User: The site on this calcium-binding protein from unclassified Moorena mixes acidic side chains with hydrophobic strand residues. How can a 65-residue minibinder cover it while compensating for the water those charges lose?

Target, possibly one domain of the protein: MSITTINGNSTVRGTQGNDELTGGDGDDVLIGGFGTDTLTGGNGSDTFVLGLETTSPITDPFLADVITDFNTADNDKIGLTGGLSGEDILLEVLDSNGDGIVDATLVKFNNDILAVVQGTVDGQSASTLTDADFITVSDPILA

Starting binder: QRFLYFRIRNLRVEPDDLPGYYLIIADKYYIYENEDGSLRIRFVRVIARVPERRLERDLRYYREQ

A model of the two together, with the target as the first chain:
Amino acid sequence: MSITTINGNSTVRGTQGNDELTGGDGDDVLIGGFGTDTLTGGNGSDTFVLGLETTSPITDPFLADVITDFNTADNDKIGLTGGLSGEDILLEVLDSNGDGIVDATLVKFNNDILAVVQGTVDGQSASTLTDADFITVSDPILA
Amino acid sequence: QRFLYFRIRNLRVEPDDLPGYYLIIADKYYIYENEDGSLRIRFVRVIARVPERRLERDLRYYREQ
């Protein structure tokens, strides 16, 4: 795991193993890498980086990376690498903890689940994520 | 437990309350094998809110599953 902090804004990069990444305060960038990772942005406008080159593609939703605290009101973003944009993404919803309540959004490209985003389901059981929550990350993420 | 495969059933499309958007709805079942060889099924509901311009592409994806 590597962490670089400039003016309170952190870039947190995981390993090839299963990692727990936390941005904390500030406007942070979280990159889980390969493995099943748990990403928590904390306060501030955070970017969760997902893509075929920075995220292990998973077909089982219960082994995918988990974003625990995505918050549109904080202007959090999902950053897509590898030339992907929000137009390429399928959004599905699921009960991530088995309590019978649909509570999370699957962010998918084809059959690959890039992440499970907790807390992003409205009262009609649809995802609250929209095109505005996605940005394309054009620069490679340094190792 | 070990993931084996999934199945999709009851695929349908409904208009969303948000103008210009549609909901693709289906029942999705993930089938796992426990260590003793018995099966476990975990239910997931597909509810995908899509703008009209993506509806045919995204619906085709689910039909081909």
């Amino acid at each position: 795991m590597s962490i670089t902090t400039i003016n309170g804004n952190s870039t947190v990069r995981g390993t090839q193993g299963n990692d727990e990444l936390t941005g904390g305060d500030g406007d942070d960038v979280l990159i889980g890498g390969f493995g099943t990772d748990t990403l928590t942005g904390g306060n501030g406008s955070d970017t969760f980086v997902l893509g075929l080159e920075t995220t292990s593609p998973i077909t089982d939703p219960f082994l995918a990376d988990v974003i625990t605290d995505f918050n549109t009101a904080d202007n959090d973003k999902i950053g897509l690498t590898g030339g992907l944009s929000g137009e390429d993404i399928l959004l599905e919803v699921l009960d991530s903890n088995g309590d019978g309540i649909v509570d999370a959004t699957l962010v998918k490209f084809n059959n690959d689940i890039l992440a499970v985003v907790q807390g992003t389901v409205d009262g009609q059981s649809a995802s609250t994520l929209t095109d505005a929550d996605f940005i394309t990350v054009s620069d490679p993420i340094l190792a | 437990q070990r993931f084996l495969y999934f199945r999709i059933r009851n695929l349908r499309v409904e208009p969303d309350d948000l103008p210009g958007y549609y909901l693709i709805i289906a029942d999705k079942y993930y089938i796992y094998e426990n260590e003793d060889g018995s099966l476990r099924i975990r239910f997931v509901r597909v509810i995908a809110r899509v703008p009209e311009r993506r509806l045919e592409r995204d619906l085709r994806y689910y039909r081909e599953q």

Model: Its mutations offer a way to explore that. All structures and binding outcomes here are computed predictions, with nothing measured experimentally.

User: Each round mutates the best design so far. Do F6Y and L23F leave the starting design binding better or worse?

Model: Neither; predicted binding is about equal, so the starting design stays. Binder F6, on strand 1, has no stable contact, and L23, on strand 3, grazes target A126. The mutant cannot be placed reliably, so its contacts are unknown.

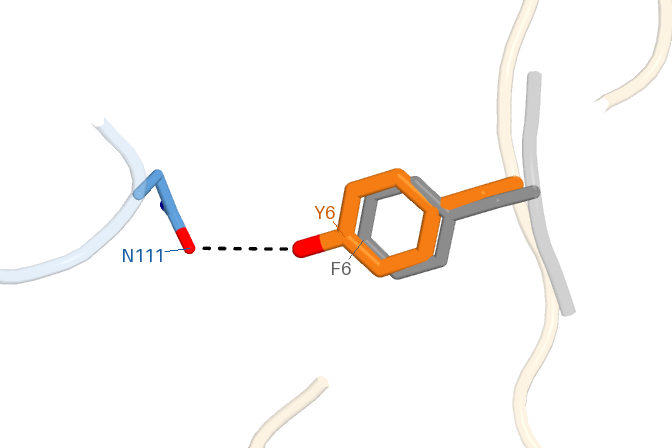
F6Y is shown near target N111, with the old side chain gray, the new one orange and target residues blue. Each close-up shows one of several predicted models, with close polar atoms joined by dashes; some don't hold up in repeat predictions, and the text doesn't count them.

User: How do R53Y, R54Y and Y61W affect the thermodynamic favorability of binding?

Model: It is predicted to fall, and they are dropped. On binder helix 1, R53 forms salt bridges with target E87 and D131, R54 hydrogen-bonds to target I89's backbone, and Y61 to target K108, N110 and N111. The mutant's pose is uncertain, but losing the positive charges or Y61's hydroxyl could be costly.

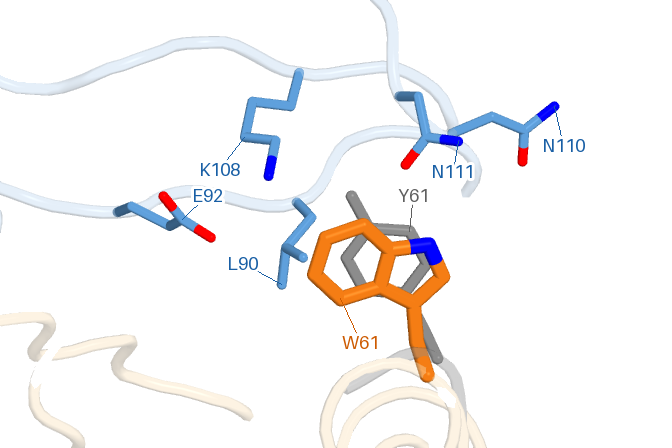
Y61W is shown with target L90, E92, K108, N110 and N111.

User: Should I expect R49P and Y62F to boost binding?

Model: No, expect a decline; neither is kept. Binder R49, on strand 4, pairs with target D122 and bonds to target S127's backbone, while helix residue Y62 hydrogen-bonds to target E92. No dependable pose emerges, though proline lacks the charge and phenylalanine the hydroxyl that these contacts use.

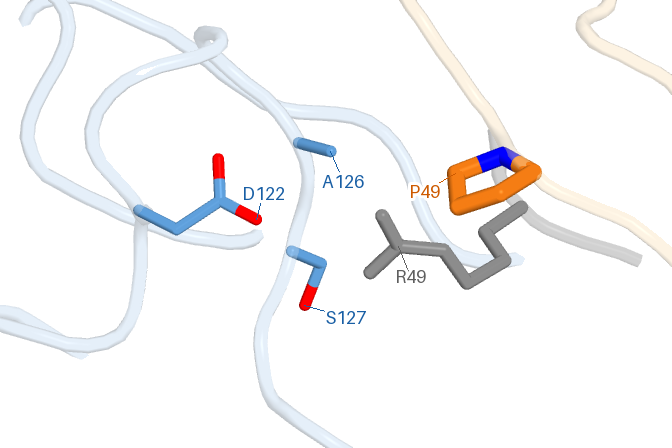
R49P is shown with target D122, A126 and S127.

User: Suppose someone swaps in N10D and D58N. Is that an upgrade?

Model: No, the prediction is more of a wash, and neither carries forward. Binder loop position 10 has no lasting contact either way. Helix position 58 rests against target L90 as aspartate or asparagine, suggesting that this contact needs no charge.

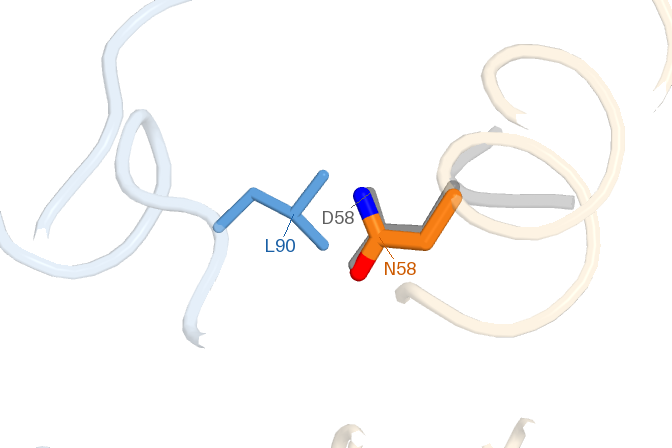
D58N is shown with target L90.

User: Characterize the binding outcome of D16S and I47N.

Model: Predicted binding is greatly improved, and both are kept. On binder strand 4, I47 lies against target V93, S125 and A126. N47 stays against the latter two, hydrogen-bonds to the backbone of target Q124 and S125, and pairs backbone to backbone with target S127. Binder R45 also gains a backbone bond to target V93, and A48 meets target L91, although D17 loses its bond to target Q124.

An amide can satisfy backbone polar groups as isoleucine cannot, which plausibly explains the gain. Binder loop position 16 has no stable contact before or after, but its contribution is not separated out.

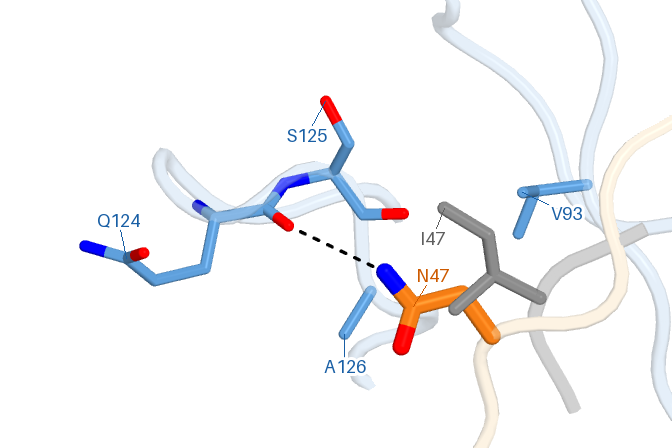
I47N is shown with target V93, Q124, S125 and A126.

User: Does F6Y alone leave binding better or worse than the best design so far?

Model: Worse, by prediction, so it is set aside. Binder F6 now grazes target N111, and tyrosine adds a hydrogen bond there. However, binder N47 loses its backbone bond to target S127, and A48 its contact with target L91. Those losses may outweigh the new bond.

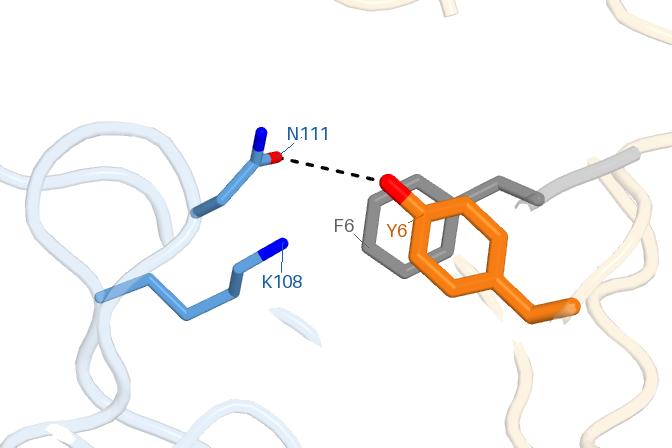
F6Y is shown with target K108 and N111.

User: What do Y32L and R54Q do to the favorability of binding?

Model: It goes down in the prediction, and both are discarded. Binder Y32, on strand 3, bonds to target T59's backbone and rests on target D60; leucine merely brushes the latter. Binder Q54 still touches target E87 but lacks arginine's bonds to the backbone of target G86 and I89. Either loss could matter.

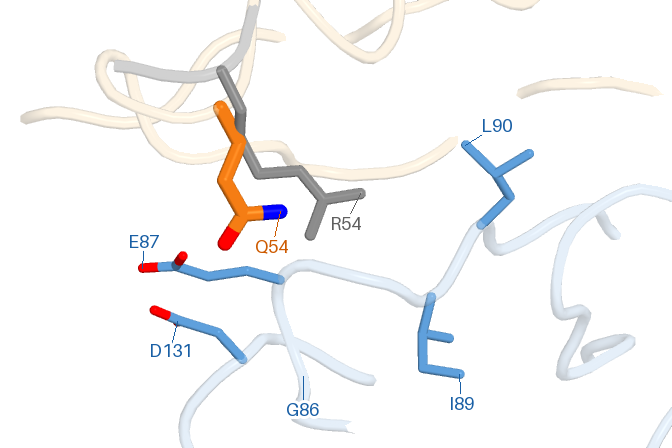
R54Q is shown with target G86, E87, I89, L90 and D131.

User: Should I expect a boost from F6Y, L23F and D58S together?

Model: Yes, a large boost is predicted, making this the best design so far. Binder Y6 contacts and hydrogen-bonds to target N111. F23 lies against target Q124 and A126, where leucine made only glancing contact, and the smaller S58 eases away from target L90. Binder Y62 now reaches that leucine, R57 pairs with target D88, and D17 regains target Q124.

Serine may let the helix settle differently. Still, no mutation earns sole credit: F6Y alone was unfavorable, and its neutral pairing with L23F came in an earlier design.

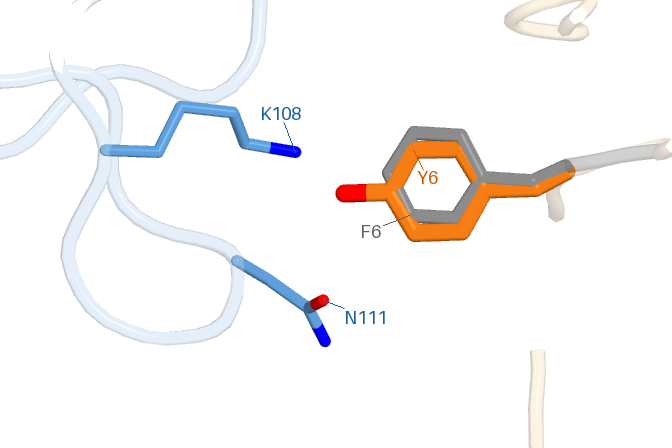
F6Y is shown with target K108 and N111.

User: Would swapping in R45H be an upgrade?

Model: Yes, a predicted upgrade, and it is kept. Either residue on binder strand 4 lies against target V93 and bonds with it backbone to backbone. Binder Y6 loses its hydrogen bond to target N111, and F23 its contact with target Q124, so the contacts do not explain the gain.

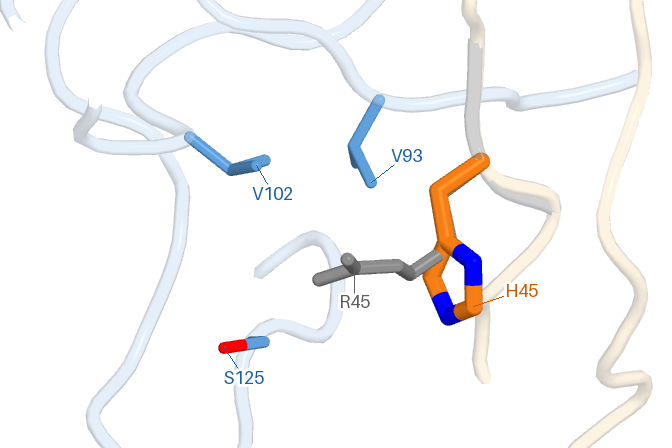
R45H is shown with target V93, V102 and S125.

User: Characterize the outcome of R54M.

Model: Predicted binding is severely impaired, so arginine stays. Binder R54 forms a salt bridge with target E87 and a hydrogen bond to target I89's backbone. The mutant has no reliable pose, but methionine's side chain can supply neither interaction, suggesting that length without the charged tip is insufficient.

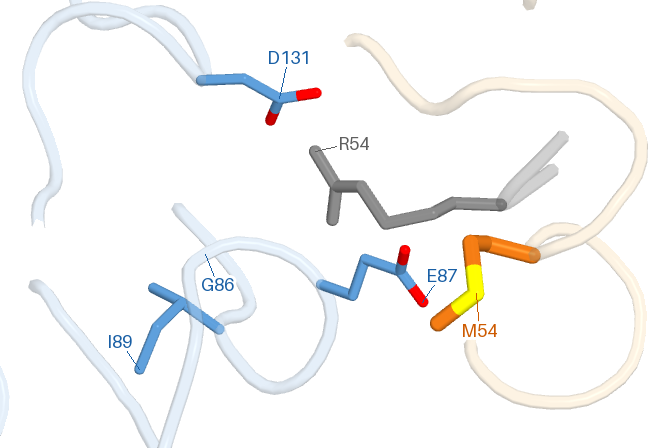
R54M is shown with target G86, E87, I89 and D131.

User: Tell me whether Y6H leaves binding better or worse.

Model: Neither; modeled binding looks about equal, and tyrosine stays. Both rings rest against target N111, so the hydroxyl seems dispensable here. Binder F23 regains target Q124, while H45 loses its packing against target V93.

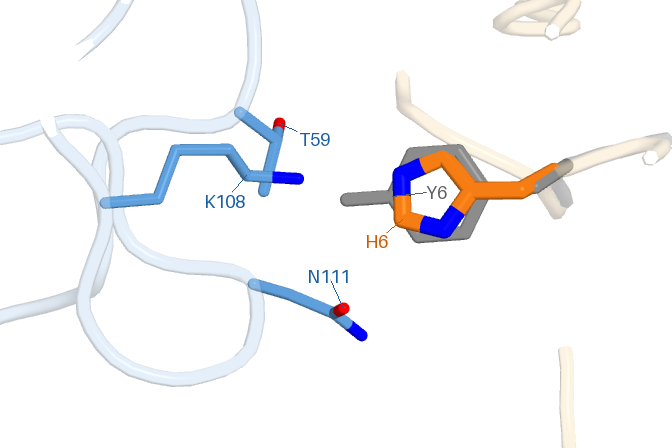
Y6H is shown with target T59, K108 and N111.

User: How does binding favorability respond to Y30A and R42K?

Model: It is predicted to drop sharply, and neither is kept. Binder Y30, on strand 3, covers target P61 and hydrogen-bonds to target E92 and K108; alanine keeps none of this. On strand 4, K42 retains arginine's contact with target F62 but loses the salt bridge to target D60. Preserving charge need not preserve a bridge, though either mutation could drive the decline.

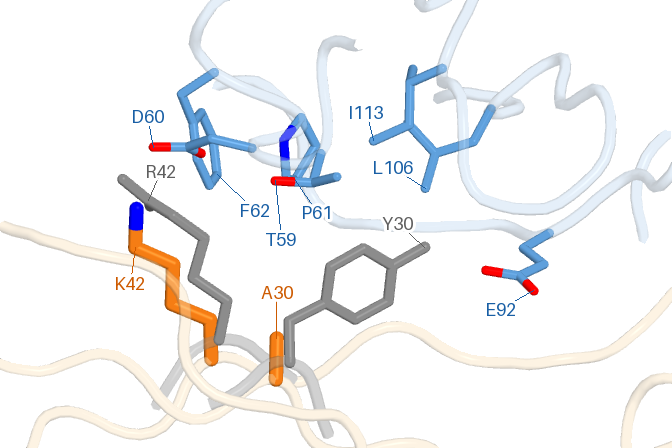
Y30A and R42K are shown with target residues including D60, P61, F62 and E92.

User: Are H45T, R53I and R54L likely to boost binding?

Model: No, expect a steep decline; all are dropped. Binder T45 preserves histidine's contacts with target V93. However, I53 loses the bridges to target E87 and D131, and L54 touches target E87 without arginine's polar bonds. Putting hydrocarbons opposite this acidic patch is the likeliest cause, consistent with R54M.

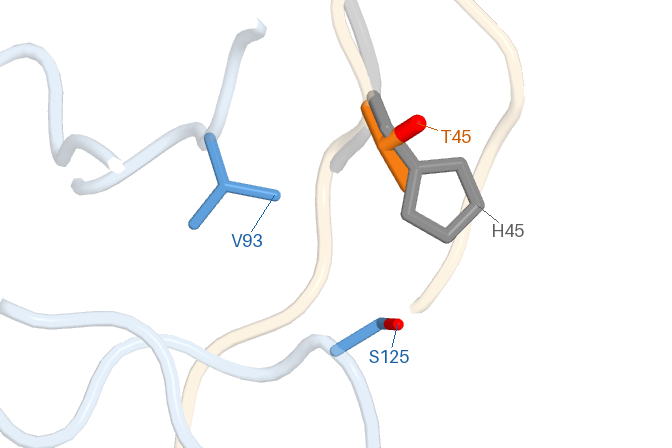
H45T is shown with target V93 and S125.

User: Suppose Q1R and F23Y go in. Is that an upgrade?

Model: No, a major predicted downgrade, so both are left out. Binder Q1, at the chain's start, hydrogen-bonds to target D60, and F23 sits against target A126. An added hydroxyl might fit poorly beside that alanine, but without a trustworthy pose the cause is unresolved.

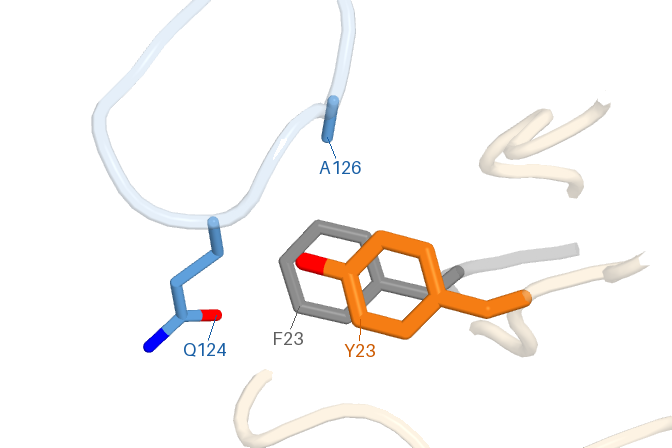
F23Y is shown with target Q124 and A126.

User: How would you characterize the round with Y21V and R49A?

Model: Binding is predicted to be greatly impaired, and neither is retained. Binder Y21, on strand 3, touches target T130 and hydrogen-bonds to target D131, while R49 engages target D122 and S127. The mutant's placement is uncertain, but short nonpolar side chains presumably forfeit those bonds.

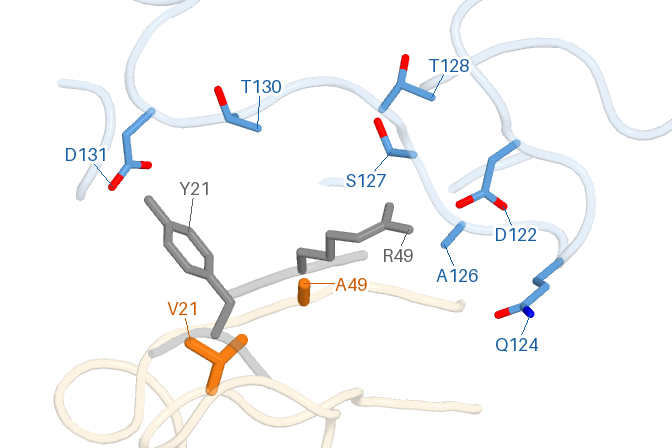
R49A and Y21V are shown with target residues including D122, S127, T130 and D131.

User: Do H45S, A48L and R57E leave binding better or worse?

Model: Far worse in the prediction, so none is adopted. Binder H45 lies against target V93, A48 against target L91, and R57 pairs with target D88 while bonding to target E87's backbone. Leucine might crowd the strand, and glutamate might repel the acids, but there is no reliable pose to check either idea.

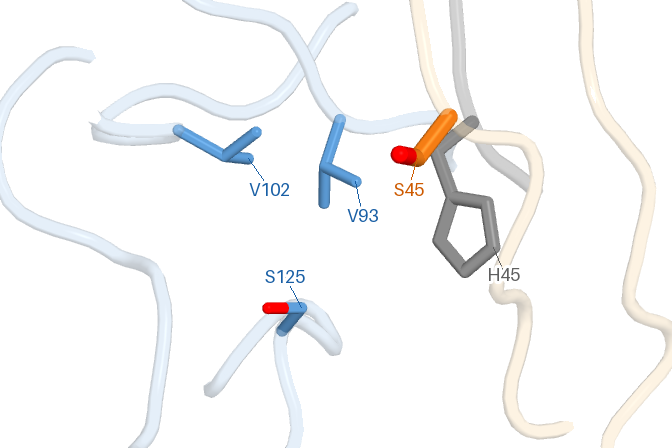
H45S is shown with target V93, V102 and S125.

User: Which design is best overall?

Model: The one from the R45H round, carrying F6Y, D16S, L23F, R45H, I47N and D58S. It is predicted to bind far better than the start, with a confidently modeled interface.

Its sequence: QRFLYYRIRNLRVEPSDLPGYYFIIADKYYIYENEDGSLRIRFVHVNARVPERRLERSLRYYREQ

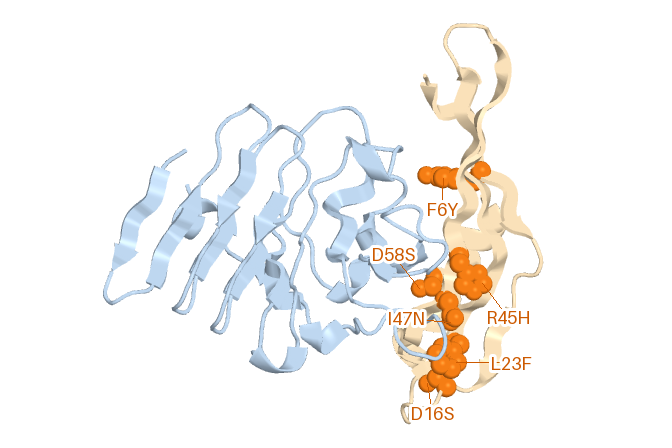
The whole final complex is shown with the target pale blue, the binder pale orange and side chains changed from the start as orange spheres.

User: What does this target want from a binder?

Model: The predictions favor a strand that engages the target's backbone, with histidine at binder position 45, asparagine at 47 and perhaps a small residue at 48. They favor arginines at binder positions 42, 49, 53, 54 and 57 facing the target's acids, though only 54 is tested alone. Binder tyrosines 21, 30, 32, 61 and 62 combine packing with hydrogen bonds. Phenylalanine at 23 and serine at 58 belong to a favorable combination, and position 6 accepts tyrosine or histidine.

They argue against making those arginines neutral or acidic, trimming the interface tyrosines, or adding a hydrogen bond at the expense of the strand's backbone pairing.